# Nanobody design review: a TF-B3 domain-containing protein from Malvaceae

Target sequence: MELCSKILKRTDVEVRLSFPTATMRKHFRLDQEGGKSVDFKVTDKYAKVWPFRLYTRNNGHPKPVLTKGWINFVKKNKLRVGDKVIFFVHENGDQLGIRVQRNIKLLGQEHWAEYM

Starting nanobody, numbered sequentially along the chain: DVQLQASGGGSVQAGGSLRLSCVASQNISSFLSVGWYRQVPGSQRERVALIFNGRSMYAGSVEGRFTISRDNAKNSIYLQMNNLKPEDSAVYYCRAFSLVEYWGQGTQVTVSS

The two are predicted to dock like this:
Amino acid sequence: MELCSKILKRTDVEVRLSFPTATMRKHFRLDQEGGKSVDFKVTDKYAKVWPFRLYTRNNGHPKPVLTKGWINFVKKNKLRVGDKVIFFVHENGDQLGIRVQRNIKLLGQEHWAEYM
Amino acid sequence: DVQLQASGGGSVQAGGSLRLSCVASQNISSFLSVGWYRQVPGSQRERVALIFNGRSMYAGSVEGRFTISRDNAKNSIYLQMNNLKPEDSAVYYCRAFSLVEYWGQGTQVTVSS
């Protein structure tokens, strides 16, 4: 089950990943813990576990951001601007997953291909 | 924060039944999944039953004997355990999961032969 996706911008590759606020608040319980960090783990398609820290500021409707673990993930997996990152729940319903798709040209047509 | 309180464990003879309950301090309808796990000393905690995306899923070893259910109005998750076997003896933990997981404190189930 897909939770969210984002096409990476330069800031997402170089500094931190920002999430759409409305889509993630319910699942992260961010409305109850503004100005707090929440640590969570995702599993990639190689069964490797990646720890991330999600942070929400106290001031109004701040976008949640991944402040720890994210840039390490970007560097180790060589993600780049224009990649699509997908956060999902595995079909067994007990784990979070991360997938990355990359736009490629194949036979003159653009496709989203599984990158990791 | 979400707190889960598990209860309903105890001792029972093989072939008997128990019903576990888990009460959440907040609305459980917003979680992506709710479930029951069990652990014997020296082993990893294993999934027993899960409600996810409107479906109930079971470990093969308990399928047909255990039934998971929930009551959103009571913020409660249940595990009906029938035809209990000695190998079902464990500490049973309820779990509520979104992007963060929450665990109950556990309730002991002991099945005598």
């Amino acid at each position: 089950m897909e939770l969210c996706s984002k096409i990476l911008k330069r800031t997402d590759v170089e500094v931190r990943l920002s999430f759409p606020t409305a889509t993630m608040r319910k699942h992260f319980r961010l409305d109850q813990e503004g100005g707090k960090s929440v640590d969570f783990k995702v599993t990639d398609k190689y069964a490797k576990v990646w720890p991330f820290r999600l942070y929400t500021r106290n001031n109004g409707h701040p976008k949640p951001v991944l402040t720890k673990g994210w840039i390490n993930f970007v560097k180790k997996n060589k993600l780049r601007v224009g990649d699509k990152v997908i956060f999902f729940v595995h079909e067994n319903g007990d784990q979070l997953g991360i997938r990355v798709q990359r736009n490629i040209k194949l036979l003159g047509q653009e496709h989203w291909a599984e990158y990791m | 924060d979400v707190q889960l309180q598990a209860s309903g464990g105890g001792s029972v003879q093989a072939g008997g039944s128990l019903r576990l309950s888990c009460v959440a301090s907040q609305n459980i309808s917003s979680f992506l999944s709710v479930g029951w796990y069990r652990q014997v000393p020296g082993s990893q905690r294993e999934r027993v039953a899960l409600i996810f995306n409107g479906r109930s899923m079971y470990a093969g070893s308990v399928e047909g004997r255990f039934t998971i259910s929930r009551d959103n109005a009571k913020n409660s998750i249940y595990l009906q355990m029938n035809n209990l076997k000695p190998e079902d003896s464990a500490v049973y933990y309820c779990r509520a999961f979104s992007l963060v997981e929450y665990w109950g404190q556990g309730t002991q189930v002991t099945v005598s032969s």

None of these binders was made or assayed, and all structures and binding effects are predictions.

## Candidate 1: L32Q

The CDR1 change L32Q lowered predicted affinity, so the starting design remained the running best. Leucine had packed against target M1, L3, H27 and V89, and glutamine kept all but H27. Its polar amide probably suited this largely nonpolar patch less well.

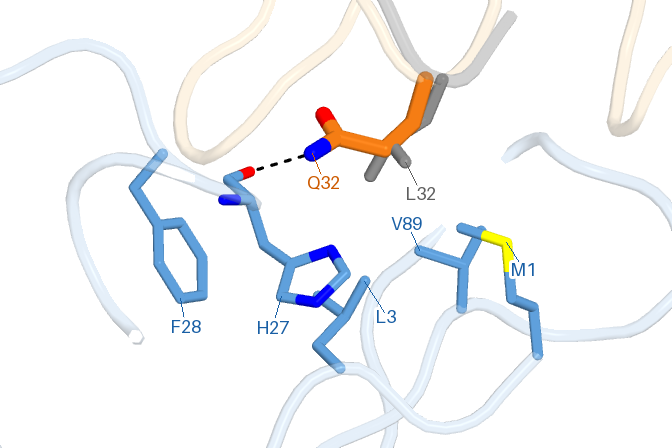
L32Q near target M1, L3, H27 and V89, with the old side chain gray, the new one orange and target residues blue. Here and below, any dashes link polar atoms that lie close in one sampled model; the description keeps to bonds found in a majority of the models.

## Candidate 2: F52L

With F52L in CDR2, predicted affinity was about the same, and the change was not kept. Phenylalanine had rested on target M1, V89 and G93, which leucine only grazed. Other contacts shifted, and gains such as a hydrogen bond from binder Y37 to target D94 may have offset the lost packing.

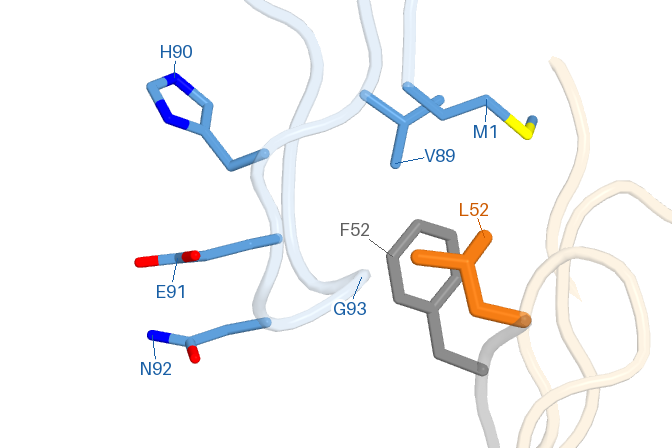
F52L beside target M1 and V89 through G93.

## Candidate 3: S30E, S33H and L99F

Combining S30E and S33H in CDR1 with L99F in CDR3 gave far lower predicted affinity than the running best. Binder S30 had hydrogen-bonded to target R29 and S33 to the backbone of target G93, while L99 lay against target L3, H27, F28 and L96. The candidate could not be placed reliably, so its contacts offered no explanation.

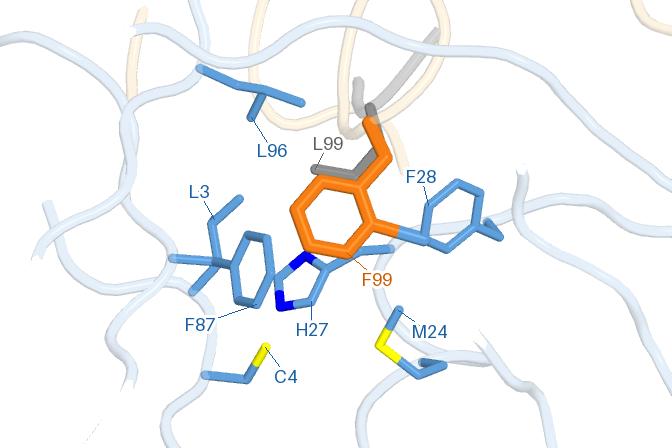
L99F among target L3, H27, F28 and L96.

## Candidate 4: S30R and M57R

Predicted affinity was higher with S30R in CDR1 and M57R in CDR2, and this candidate became the running best. Position 30 exchanged its hydrogen bond to target R29 for a salt bridge with target E33, while position 57 loosened its contact with target N92. Positive charge plausibly suited the target's acidic loops, but neither change was tried alone.

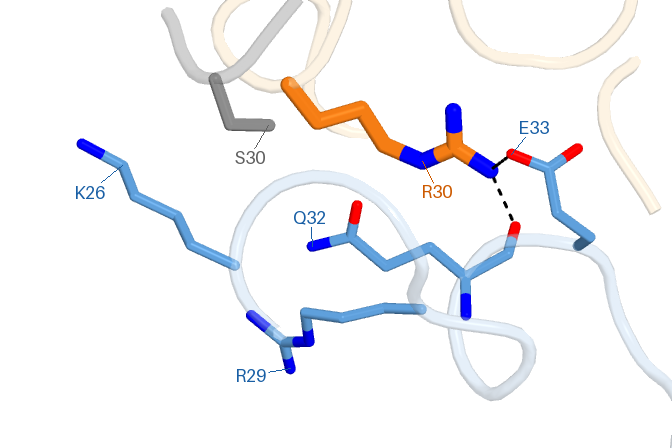
S30R near target K26, R29, Q32 and E33.

## Candidate 5: F52D

F52D in CDR2 lowered predicted affinity and was dropped. Aspartate lost the ring's packing against target M1 and V89 and only brushed E91, N92 and G93. A short, charged side chain was probably poor cover for that nonpolar surface, and target E91 may have repelled it.

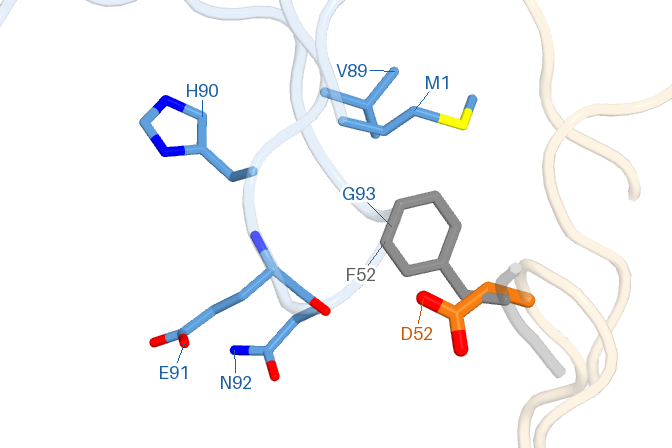
F52D with target M1, V89, E91, N92 and G93.

## Candidate 6: F97L

The CDR3 change F97L raised predicted affinity and was carried forward. Phenylalanine had lain across target D94, Q95 and L96, whereas leucine packed against Q95 alone, and binder N53 lost its contact with target M1. These losses did not explain the gain, though a smaller hydrophobic residue may have fitted the loop more easily.

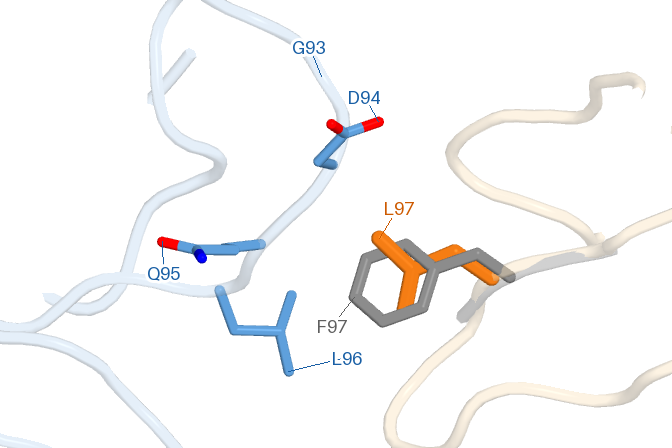
F97L alongside target G93, D94, Q95 and L96.

## Candidate 7: S98N

Predicted affinity fell with S98N in CDR3, so serine stayed. In the running best it only skimmed target L96, while asparagine hydrogen-bonded to the backbone of target H27 and F28 and packed against F28. The added contacts left the decline unexplained, although burying an amide can cost more than its hydrogen bonds return.

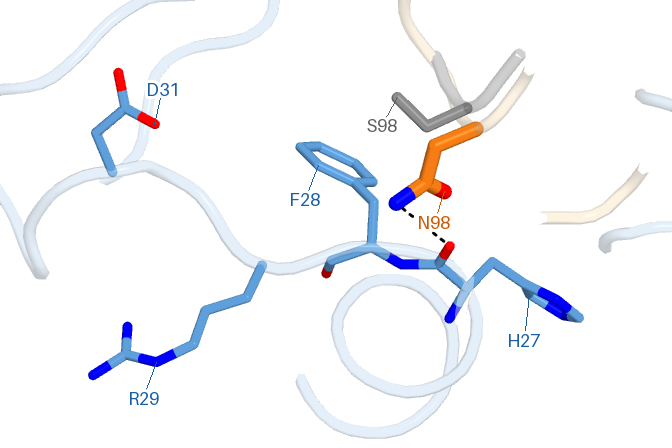
S98N near target H27, F28, R29 and D31.

## Candidate 8: L99F

On its own, L99F in CDR3 gave lower predicted affinity and was set aside. Leucine had contacted target F28 and F40. Phenylalanine kept F40 and reached target L3, H27, F87 and L96, but lost F28. The rigid ring may have matched this hydrophobic pocket less well despite touching more of it.

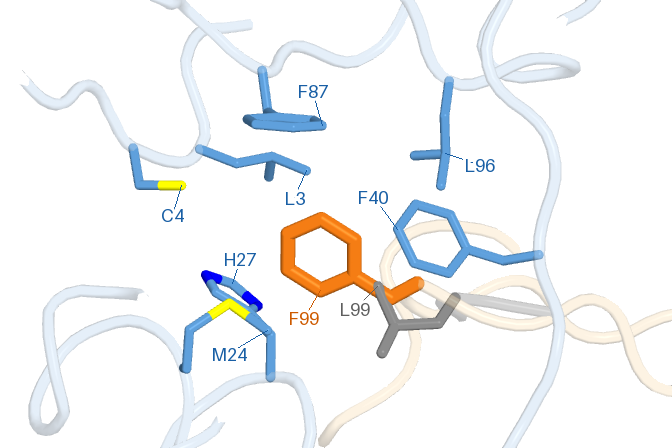
L99F among target L3, H27, F40, F87 and L96.

## Candidate 9: R95Y

R95Y in CDR3 left predicted affinity essentially unchanged, and arginine was retained. Both residues packed against target D94 and hydrogen-bonded to its backbone, suggesting that a positive charge here was dispensable at this stage. Binder L32 lost contact with target V89, and binder R47 lost its bond to the backbone of target N92, with no evident net cost.

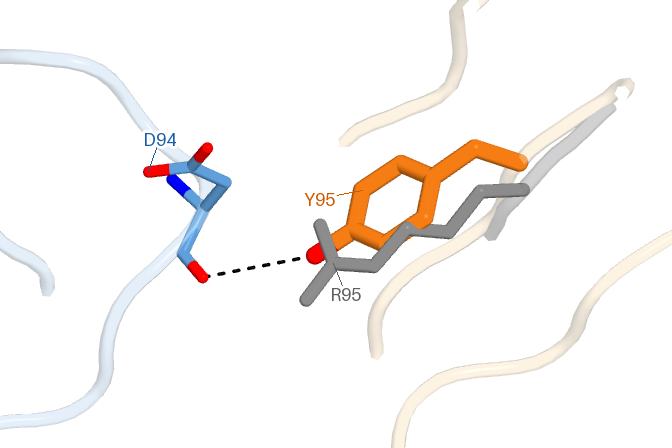
R95Y next to target D94.

## Candidate 10: S33R, F52M and L99F

Together, S33R in CDR1, F52M in CDR2 and L99F in CDR3 made predicted affinity far lower, and none was kept. The original residues had supplied, respectively, a hydrogen bond to the backbone of target G93, packing against target M1, V89 and G93, and packing against target F28 and F40. No dependable binding geometry emerged. L99F had been unfavorable alone, but its share of this larger loss was unknown.

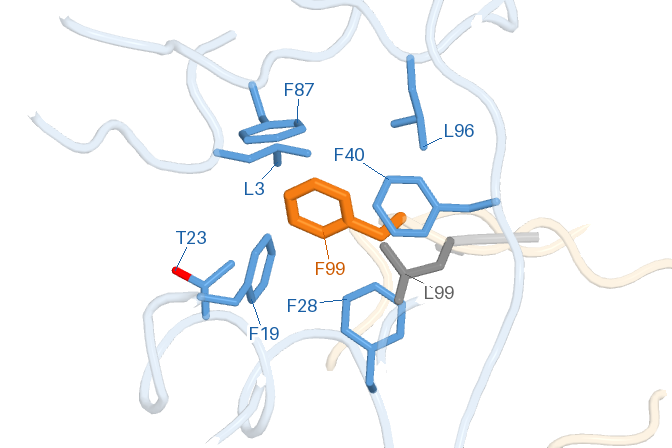
L99F with target L3, F28, F40 and L96.

## Candidate 11: L32A

Lower predicted affinity followed L32A in CDR1, leaving the running best in place. Leucine had packed against target L3 and V89, whereas alanine touched only target M1. New contacts from binder F52, R57 and L97 did not make up the difference. As with glutamine, the result suggested that this patch needed a substantial nonpolar surface.

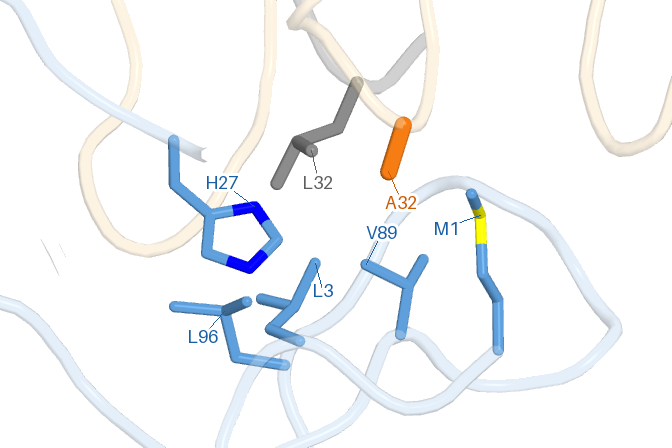
L32A near target M1, L3 and V89.

## Candidate 12: S29D, L32Y and S98H

S29D and L32Y in CDR1, with S98H in CDR3, produced higher predicted affinity and a new running best. Tyrosine kept leucine's contacts with target L3 and V89, added M1, R29 and L96, and hydrogen-bonded to the target backbone at H27 and F28. A ring tipped with a hydroxyl seemed well suited to a nonpolar patch bordered by exposed backbone.

Binder position 29, previously without a steady partner, made a backbone hydrogen bond to target R29. Where S98 had only grazed target L96, histidine bonded to the backbone of target F28 and R29 and packed against R29. All three changes added contacts, so none could be given sole credit.

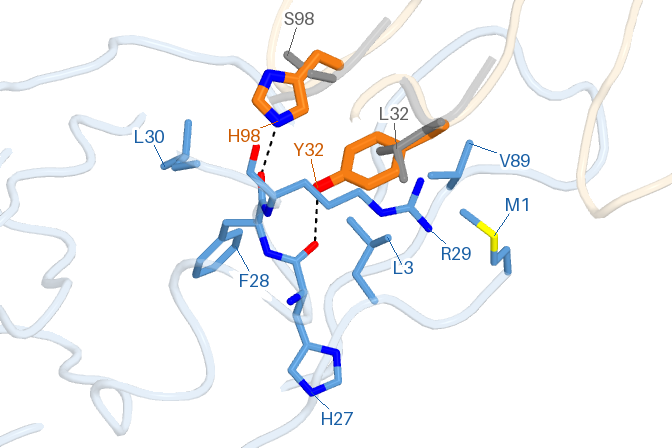
L32Y and S98H with target M1, L3, H27, F28, R29 and V89.

## Candidate 13: F31D and L97Q

Predicted affinity was far lower with F31D in CDR1 and L97Q in CDR3, and both were discarded. Binder F31 had made a backbone hydrogen bond to target R29, and L97 had packed against target D94 and Q95. Replacing two hydrophobic residues with polar ones may have disturbed packing or loop shape, but the modelled complex was too uncertain to show how.

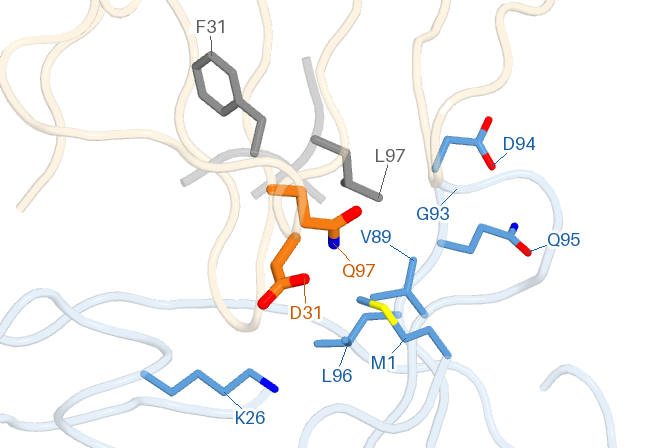
F31D and L97Q with target M1, K26, D94, Q95 and L96.

## Candidate 14: D29Y, H98F and L99F

D29Y in CDR1 with H98F and L99F in CDR3 left predicted affinity far below that of the running best. Position 29 lost its bond to target R29. Binder F98 packed against target H27 and F28 but lacked histidine's hydrogen bonds, and binder Y32 lost its bond to target H27. Binder F99 kept target F28 and F40 while trading V38 for L3, M24 and L96. The lost hydrogen bonds probably compounded the cost of L99F.

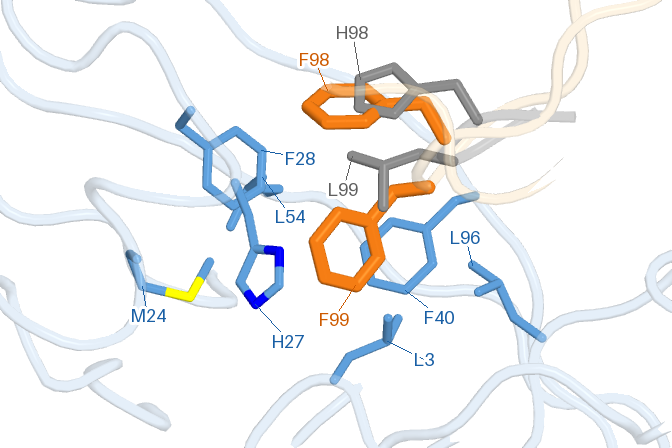
H98F and L99F among target L3, M24, H27, F28, F40 and L96.

## Candidate 15: F52D

Applied to the updated running best, F52D in CDR2 gave far lower predicted affinity and was again rejected. Phenylalanine had covered target M1, V89, H90, E91 and G93, while aspartate made only glancing contact with the last three. Binder R95 also lost a salt bridge with target D94, which may have contributed to the larger penalty this time.

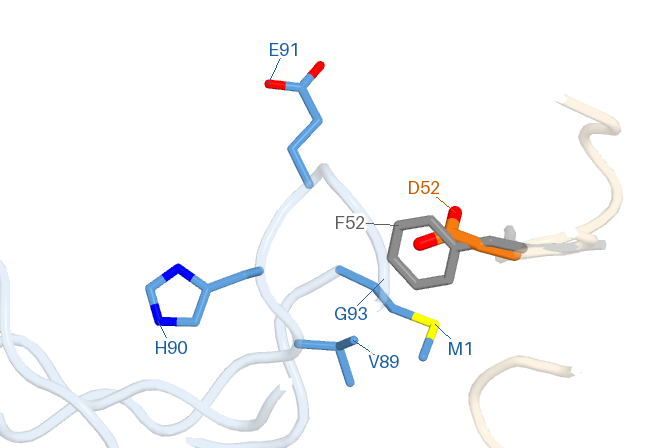
F52D beside target M1, V89, H90, E91 and G93.

## Candidate 16: F52Y

Predicted affinity held about level with F52Y in CDR2, so phenylalanine stayed. Tyrosine preserved most of the packing and added hydrogen bonds to the target backbone at M1, V89 and H90. Those bonds may only have repaid the cost of removing water from the hydroxyl.

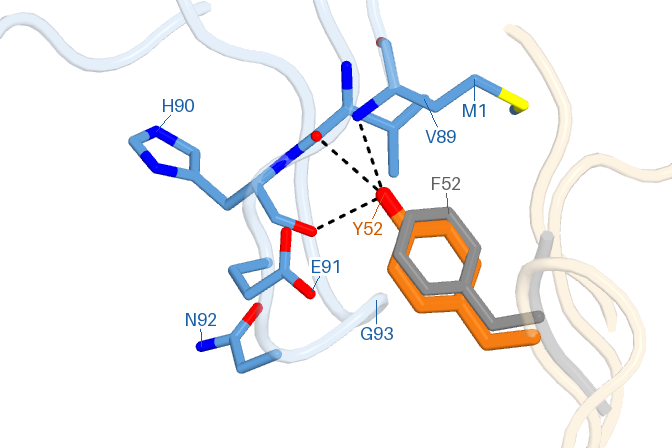
F52Y near target M1 and V89 through G93.

## The overall best design

Candidate 12 was the overall best, carrying S29D, S30R, L32Y, M57R, F97L and S98H. Its predicted affinity was far higher than the starting design's, and its interface was modelled with confidence.

Final sequence: DVQLQASGGGSVQAGGSLRLSCVASQNIDRFYSVGWYRQVPGSQRERVALIFNGRSRYAGSVEGRFTISRDNAKNSIYLQMNNLKPEDSAVYYCRALHLVEYWGQGTQVTVSS

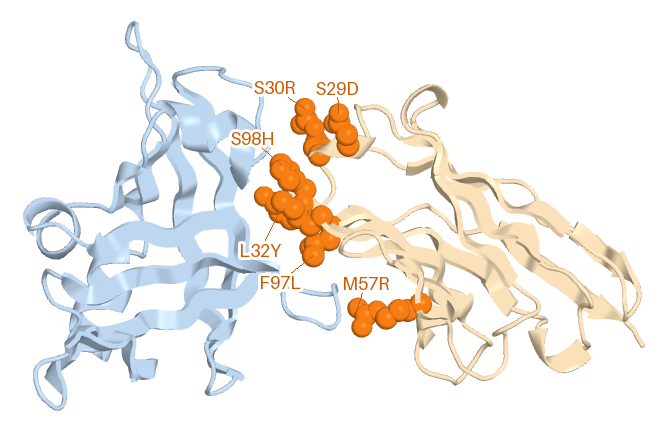
The whole final complex, with the target pale blue, the binder pale orange and side chains that differ from the start as orange spheres.

## What this target wants from a binder

The predictions favored sizeable, mostly nonpolar side chains over target M1, L3 and V89, supplied by binder positions 32 and 52. At 32, leucine outperformed glutamine and alanine, and tyrosine belonged to the best combination. At 52, leucine and tyrosine each matched phenylalanine. In CDR3, leucine was preferred to phenylalanine both at 97, against target D94 and Q95, and at 99, against target F28, V38 and F40.

Around this core, the favored design made polar contacts. Binder D29, F31, Y32 and H98 hydrogen-bonded to the target stretch from H27 to R29, while binder S33, R57, R95 and framework residues Y37 and R47 engaged the target loop from E91 to D94. Binder R30 ended up paired with target D31, and R47 and R95 with target D94, although tyrosine had served about as well at 95 in an earlier design. Most of these polar residues were never varied alone.

The predictions argued against aspartate at 52, glutamine or alanine at 32, asparagine at 98 and phenylalanine at 99. Bulky residues at 33 and the pairing of F31D with L97Q were also suspect, though only from combined changes. Extra contacts were an unreliable guide, since S98N and L99F added them and lowered predicted affinity, while F97L shed them and raised it.